The target is a DUF5619 domain-containing protein from Gammaproteobacteria.

Target sequence: MKQIIVTKNKTPANYKEALIMANKISDEKMDDPMLISWYDKIRDFESPQHTSECHQGSATPGYVDHAINHQAVLKIDFDDGNFVFFYADII

Starting minibinder sequence: NVNGLSLAEIDQIEYMAYKLYKELISIGRQIREAEAAKKKDKKLIRRLRKEKAETKQKYRELLMLL

The predicted pose of the binder on its target:
Amino acid sequence: MKQIIVTKNKTPANYKEALIMANKISDEKMDDPMLISWYDKIRDFESPQHTSECHQGSATPGYVDHAINHQAVLKIDFDDGNFVFFYADII
Amino acid sequence: NVNGLSLAEIDQIEYMAYKLYKELISIGRQIREAEAAKKKDKKLIRRLRKEKAETKQKYRELLMLL
Repeated sequence: MKQIIVTKNKTPANYKEALIMANKISDEKMDDPMLISWYDKIRDFESPQHTSECHQGSATPGYVDHAINHQAVLKIDFDDGNFVFFYADII
Repeated sequence: NVNGLSLAEIDQIEYMAYKLYKELISIGRQIREAEAAKKKDKKLIRRLRKEKAETKQKYRELLMLL
């Protein structure tokens, strides 16, 4: 897997703070980062919502499958999965 | 949900973000094609890069609403 993983021990207070931090990190790590999926454990909210429909989940969460299918190259993980962001390069 | 958004409003925001994502892919392709051309149109490339930056900012602002 050709993926850069950034892990932070600090937990952002909410999704908006997490996204601001993640966008800044992505701009430092990539030439042209594009957020393609994310998960907010506090709200139990994943994006995109359309990756799964009211059925039992697979072994891999939908936001992770979406990131793999869109060739994500950067994963940013805040505090052991409390906020997870995947970025791809749009070049 | 945050900011009192309904499920329908969330779906609408994600749909609009998906449209902007597709636009960014298209703009990126146009830039790559213009940069690879034998006769480079520097004015077009500059305009496309500005459009990409503006669309990317709109995309980021839209995702901040979720």

All structures and effects on binding described here are computed predictions, not laboratory measurements.

The first variant carries K56R, in the binder's second helix. K56 forms a salt bridge with target D32 and a hydrogen bond to the backbone of target P33. With K56R included, the binder is predicted to track the starting design closely. Arginine keeps the salt bridge but loses the hydrogen bond, so a larger positive side chain seems to offer no net advantage. The mutation is not kept.

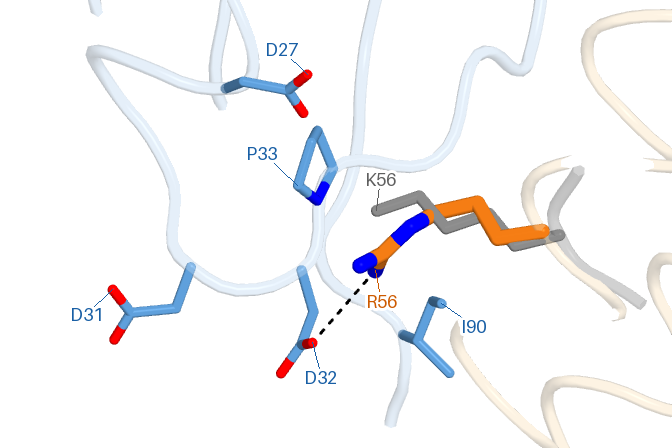
K56R near target D32 and P33, with the old side chain in gray, the new one in orange and target residues in blue. Dashes in these pictures mark polar contacts in a single prediction; only those that persist from model to model count as bonds in the text.

The next variant pairs D11Q with L66M. Binder D11, in the first helix, only grazes target Q49 and H50. L66, at the binder's C-terminus, rests against target W38 and hydrogen-bonds through its backbone to target R43. Predicted affinity after these mutations is about the same, and neither is kept. Q11 has no stable contact, while methionine, also hydrophobic, reproduces both of leucine's interactions.

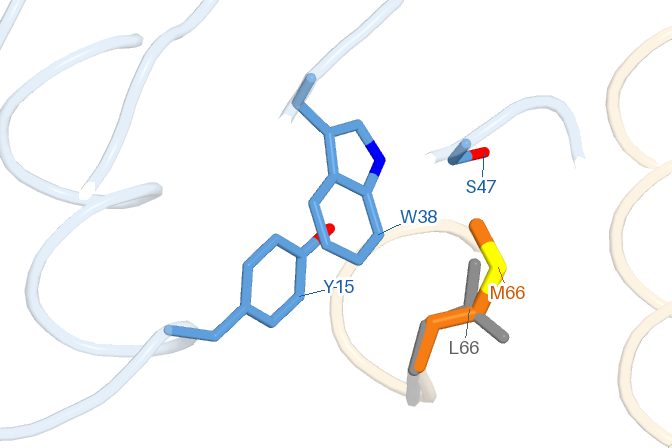
L66M beside target Y15, W38 and S47.

Y59W and M64W place tryptophans in the second helix. Binder Y59 lies against target M34 and hydrogen-bonds to the backbone of target L35, while binder M64 covers K16, L19 and I20 on a target helix. In this variant, the modelled hold on the target is weaker, so the starting design stays. W59 touches target M34 and L35 but lacks the hydrogen bond. W64 retains methionine's partners and adds a bond from its backbone to target K16. Losing the tyrosine hydroxyl may be the cost, although this pair alone cannot separate the mutations.

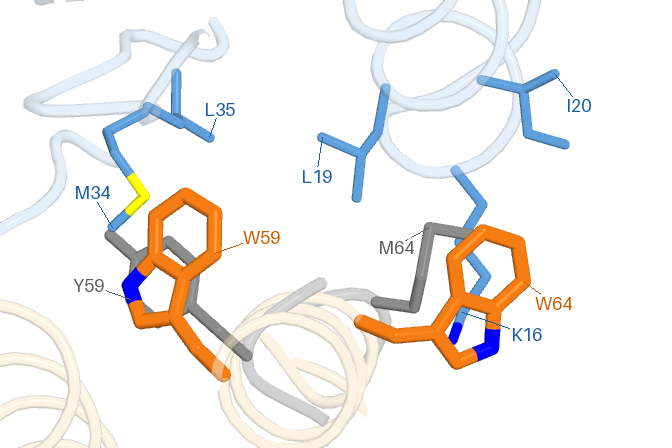
Y59W and M64W with target K16, L19, I20, M34 and L35.

Now L24M accompanies K56R. Binder L24, in the first helix, contacts target M34 and I90, and K56 engages target D32 and P33. The computed effect on binding is neutral, and the pair is set aside. M24 reaches the same hydrophobic residues as leucine, and R56 again keeps only the salt bridge. Both mutations probably conserve too much of the original chemistry to matter.

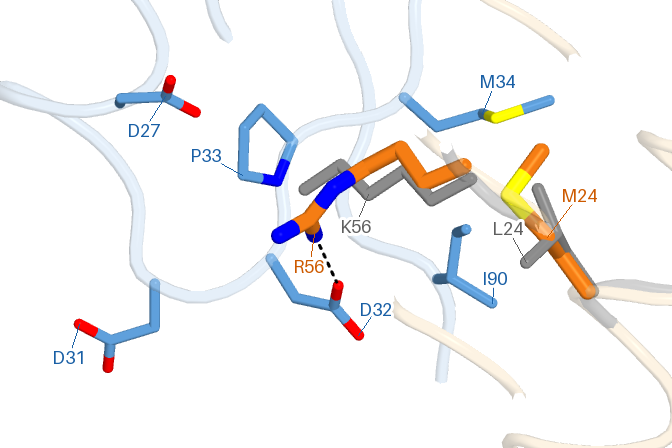
L24M and K56R with target D32, P33, M34 and I90.

M64W is next tested alone, replacing the methionine that covers target K16, L19 and I20. With this mutation, the binder is expected to match the starting design, which remains in place. Tryptophan contacts target K16 and I20, and its backbone bonds to K16. Since it is tolerated alone, the earlier loss probably comes from Y59W or from combining the two large rings.

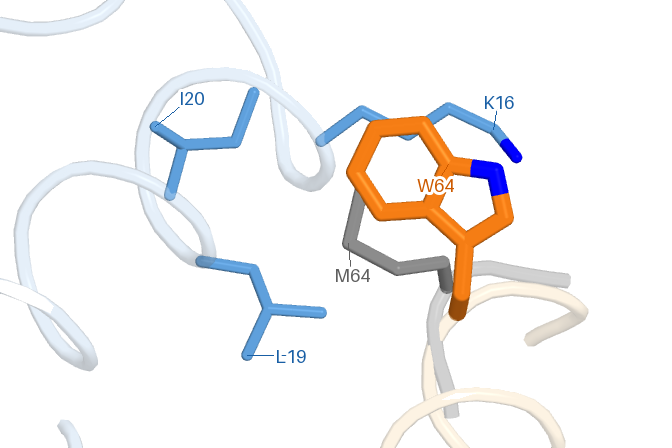
M64W beside target K16, L19 and I20.

K56Q puts a neutral amide in place of the lysine that pairs with target D32 and bonds to the backbone of target P33. Predicted affinity after K56Q improves, making this the best design so far. Glutamine keeps the backbone bond and gives up the salt bridge. Elsewhere, binder R49 now pairs with target D32, and binder I25 and I31 reach target M34 and I91, respectively. Packing is lost between binder E14 and target P48, and between binder Y59 and target M34. Taken with K56R, this suggests that a neutral hydrogen-bond donor lets the helices settle more favorably than a positive side chain does.

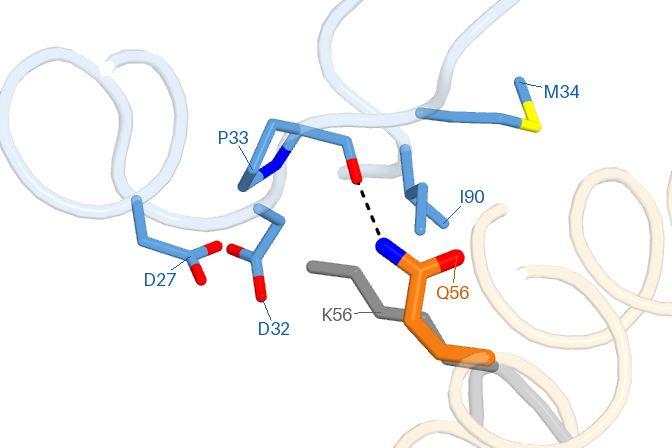
K56Q among target D27, D32, P33, M34 and I90.

On that background come L7Q and L63Y. Binder L7, in the first helix, has no stable target contact. L63, in the second, touches target L35 and bonds through its backbone to target Y15. In this variant, the predicted hold is stronger, and both mutations are carried forward. Q7 hydrogen-bonds to target Q49, while Y63 keeps leucine's contacts and extends to target W38. Binder Y59 also regains target M34. The new polar bond, the aromatic packing or both could account for the gain.

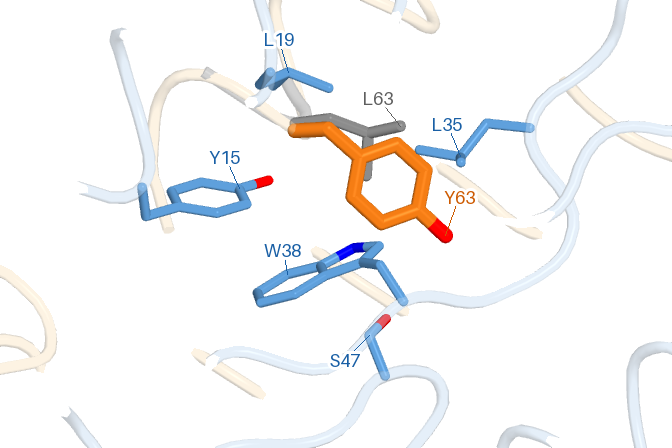
L63Y near target Y15, L35 and W38.

R32W changes a first-helix arginine that leans on target I91 and hydrogen-bonds to the backbone of target I90. Its effect on modelled binding is neutral, and it is not kept. Tryptophan preserves the contact with I91 without the hydrogen bond, which suggests that this bond contributes little.

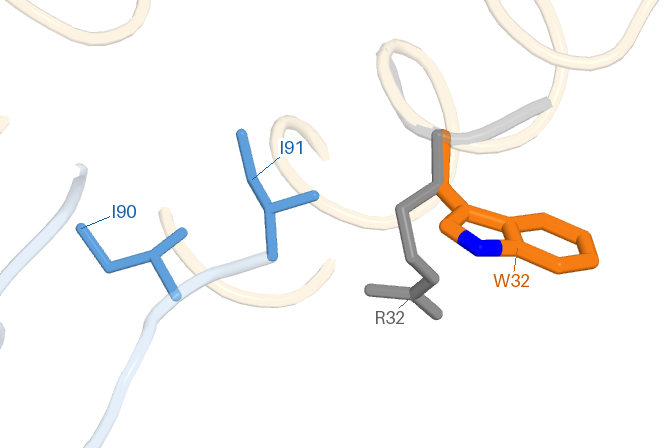
R32W beside target I90 and I91.

R32V replaces the same arginine, next to target I90 and I91, with a small branched side chain. With valine there, the binder is predicted to stay level with the best design so far, so arginine remains. Valine also touches target I91. Some nonpolar surface appears sufficient here, across a wide range of sizes.

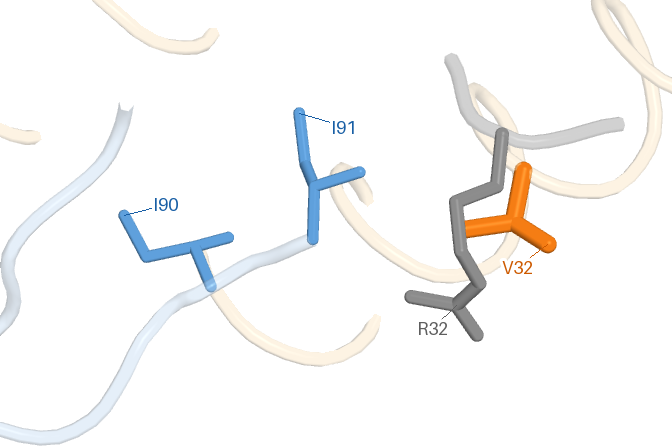
R32V beside target I90 and I91.

Y15R alters the binder's own Y15, a first-helix residue with no lasting target contact. Computed affinity after the mutation is essentially unchanged, and it is dropped. Arginine finds no partner either, consistent with a position outside the working interface.

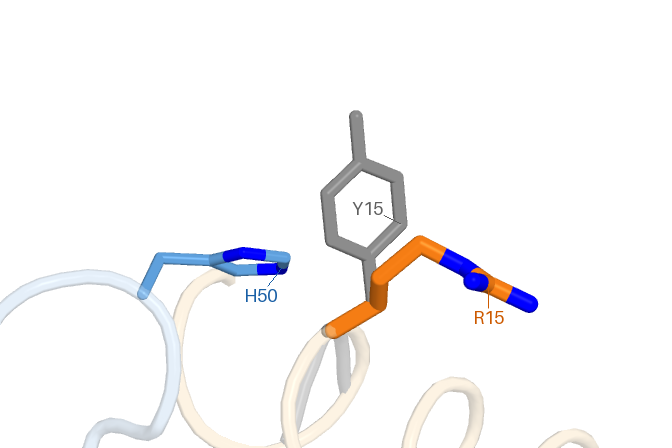
Binder mutation Y15R with target H50.

N1Y adds an aromatic ring at the binder's N-terminus, where asparagine has no stable contact with the target. In the N1Y variant, the predicted hold is weaker, so N1 stays. Tyrosine makes no lasting contact either, and the contacts do not explain the loss.

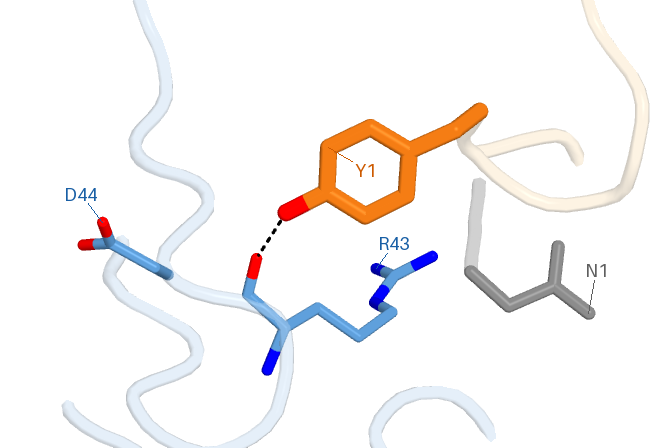
N1Y with target R43 and D44, the old binder superimposed on the new pose.

R60G and M64A shorten two side chains in the second helix. Binder R60 lies against target N23 and forms a salt bridge with target D27, while M64 covers target K16, L19 and I20. The predicted effect on binding is strongly detrimental, and both are discarded. G60 loses contact, A64 merely brushes target L19, and binder R49 no longer pairs with target D32. New contacts elsewhere, with target H50, H70 and I90, do not compensate. Uncovering the target helix is a likely cause, and glycine may also destabilize the binder's helix, but neither mutation's share is isolated.

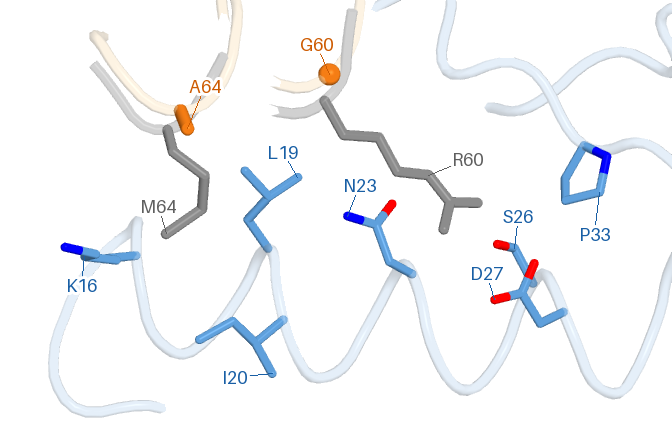
R60G and M64A with target K16, L19, I20, N23 and D27.

L66S makes the binder's last residue small and polar, replacing the leucine that contacts target W38 and R43. With L66S included, the binder is expected to perform much like the best design so far, and leucine is retained. Serine keeps both the W38 contact and the backbone bond to R43, and also touches target Y15. Binder Q56 gains target I90, while binder V2 loses target F45 and binder R49 loses target D32. A large hydrophobic side chain seems unnecessary at position 66.

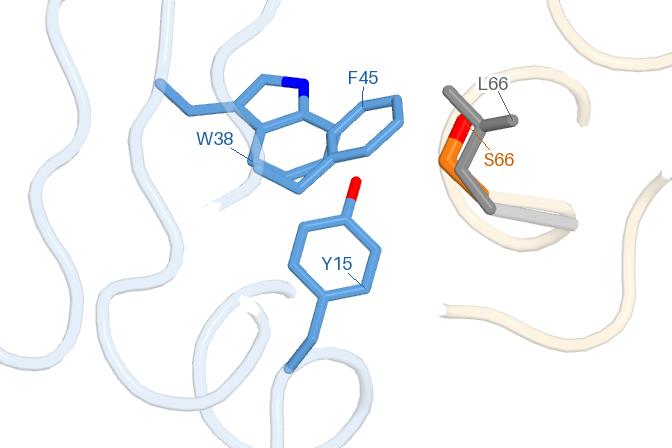
L66S near target Y15, W38 and F45.

L66R instead puts a long, charged side chain where that leucine meets target W38. Predicted affinity after L66R is sharply reduced, and the mutation is rejected. Yet arginine keeps the old contacts, reaches target F45 and hydrogen-bonds to target S47, so the contacts alone do not explain the drop. One possibility is that a positive charge is costly to strip of water in this aromatic patch, a penalty that leucine, methionine and serine would avoid.

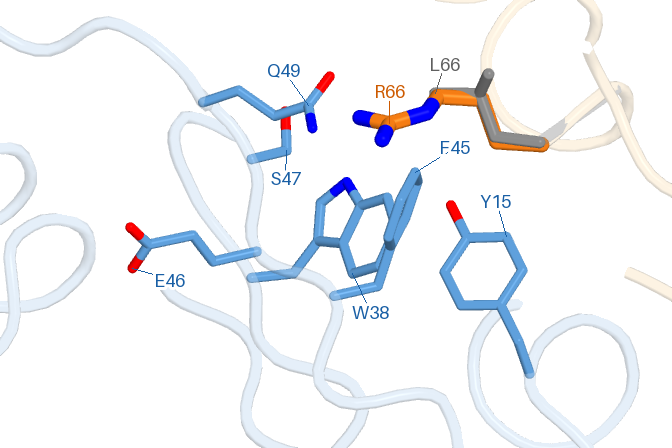
L66R among target Y15, W38, F45 and S47.

E14I removes a first-helix glutamate that hydrogen-bonds to target S47 and the backbone of target Q49, and lies against target P48 and Q49. In this variant, the modelled hold is weaker, so E14 stays. Isoleucine only skims Q49, although binder L66 gains target F45. The likely reason is that a hydrocarbon side chain cannot replace glutamate's hydrogen bonds to this polar stretch.

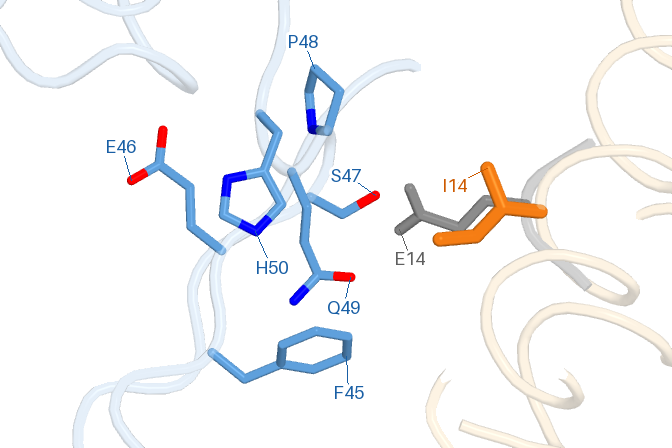
E14I beside target S47, P48 and Q49.

Y63H and L66P both alter the binder's C-terminal end. Y63 contacts target L35 and W38, L66 also contacts W38, and their backbones bond to target Y15 and R43, respectively. The computed effect on binding is neutral, and neither is adopted. H63 loses W38 but keeps L35, P66 still touches W38, and both backbone bonds survive. Binder Y21 and Q56 gain target H70 and I90, respectively, perhaps offsetting the smaller ring.

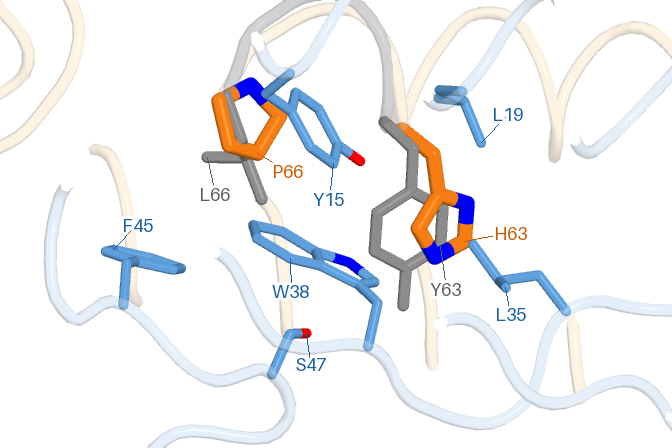
Y63H and L66P with target Y15, L35, W38 and F45.

K52L and L62T both lie in the second helix. Binder K52 rests against target D32 and forms a salt bridge with it, whereas L62 has no stable target contact. With both included, the binder is predicted to outbind the best design so far, and the pair is carried forward. L52 now meets target I90, and T62 stays out of contact. Binder E14 loses its bond to the backbone of target Q49, and binder Y59 loses target M34. Hydrophobic packing may be worth more here than a salt bridge, especially as binder R49 already pairs with D32, but a contribution from L62T cannot be excluded.

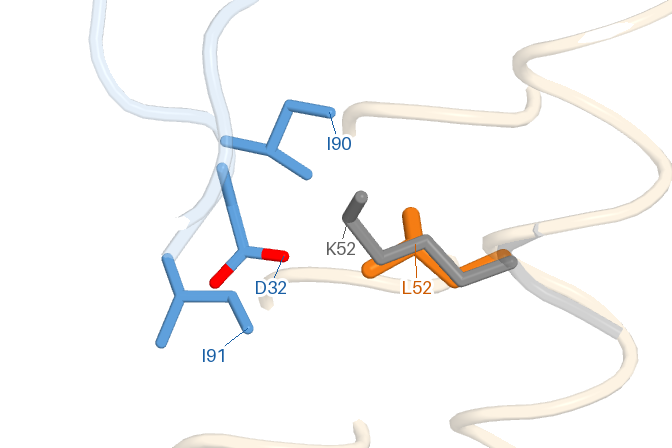
K52L near target D32, I90 and I91.

V2L enlarges a residue in the binder's N-terminal loop that sits against target R43 and F45. Predicted affinity after V2L is about the same, and it is not kept. Leucine has the same partners as valine. Hydrogen bonds appear from binder N3 to target R43 and from binder D11 and E14 to target Q49, but competition with water may limit their value.

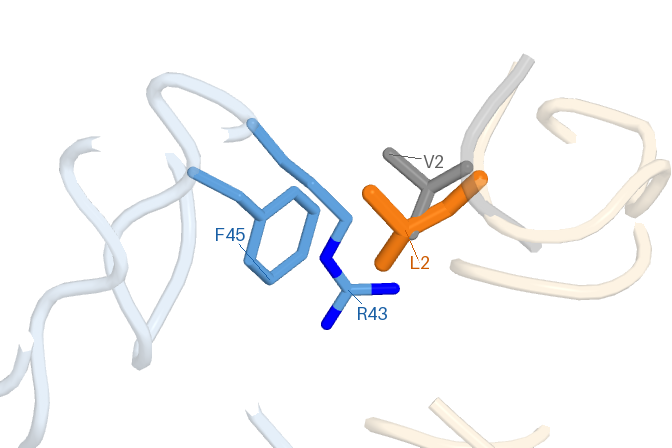
V2L beside target R43 and F45.

The best design overall carries L7Q, K52L, K56Q, L62T and L63Y. It is predicted to bind far better than the starting design, with a confidently modelled interface.

Final sequence: NVNGLSQAEIDQIEYMAYKLYKELISIGRQIREAEAAKKKDKKLIRRLRKELAETQQKYRETYMLL

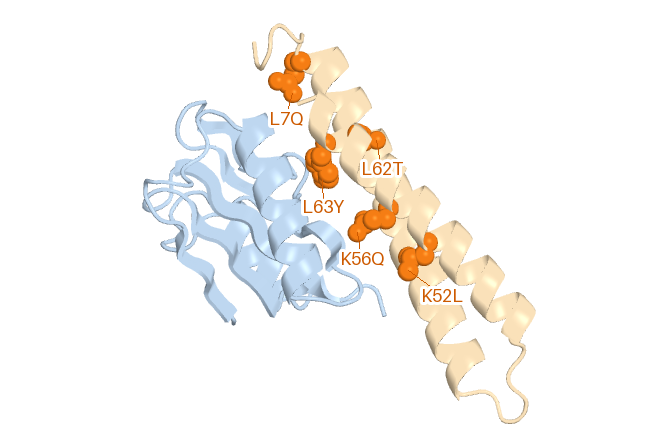
The final complex, with the target in pale blue, the binder in pale orange and side chains that differ from the start as orange spheres.

Against this target, the predictions favor broad hydrophobic coverage. Binder Y21, L24 and I25 gather around target M34, while binder L24, I31, R32 and L52 cover target I90 and I91. Binder V2, I10, Y63 and L66 cover the patch formed by target L35, W38 and F45. Position 64 suits a substantial nonpolar side chain, methionine or tryptophan, against the target helix.

Around this packing, they favor well-placed polar groups: glutamate at binder position 14 for target S47, glutamine at 56 and probably tyrosine at 59 for the target backbone at P33 and L35, and arginines at 49 and 60 for target D32 and D27. Binder Q7 with Y63, and L52 with T62, are supported only as pairs. Positions 32 and 66 accept varied side chains, although only uncharged ones have proved tolerable at 66.

The predictions argue most strongly against arginine at binder position 66 and against stripping the side chains from 60 and 64 together. They also disfavor isoleucine at 14, paired tryptophans at 59 and 64, and tyrosine at 1.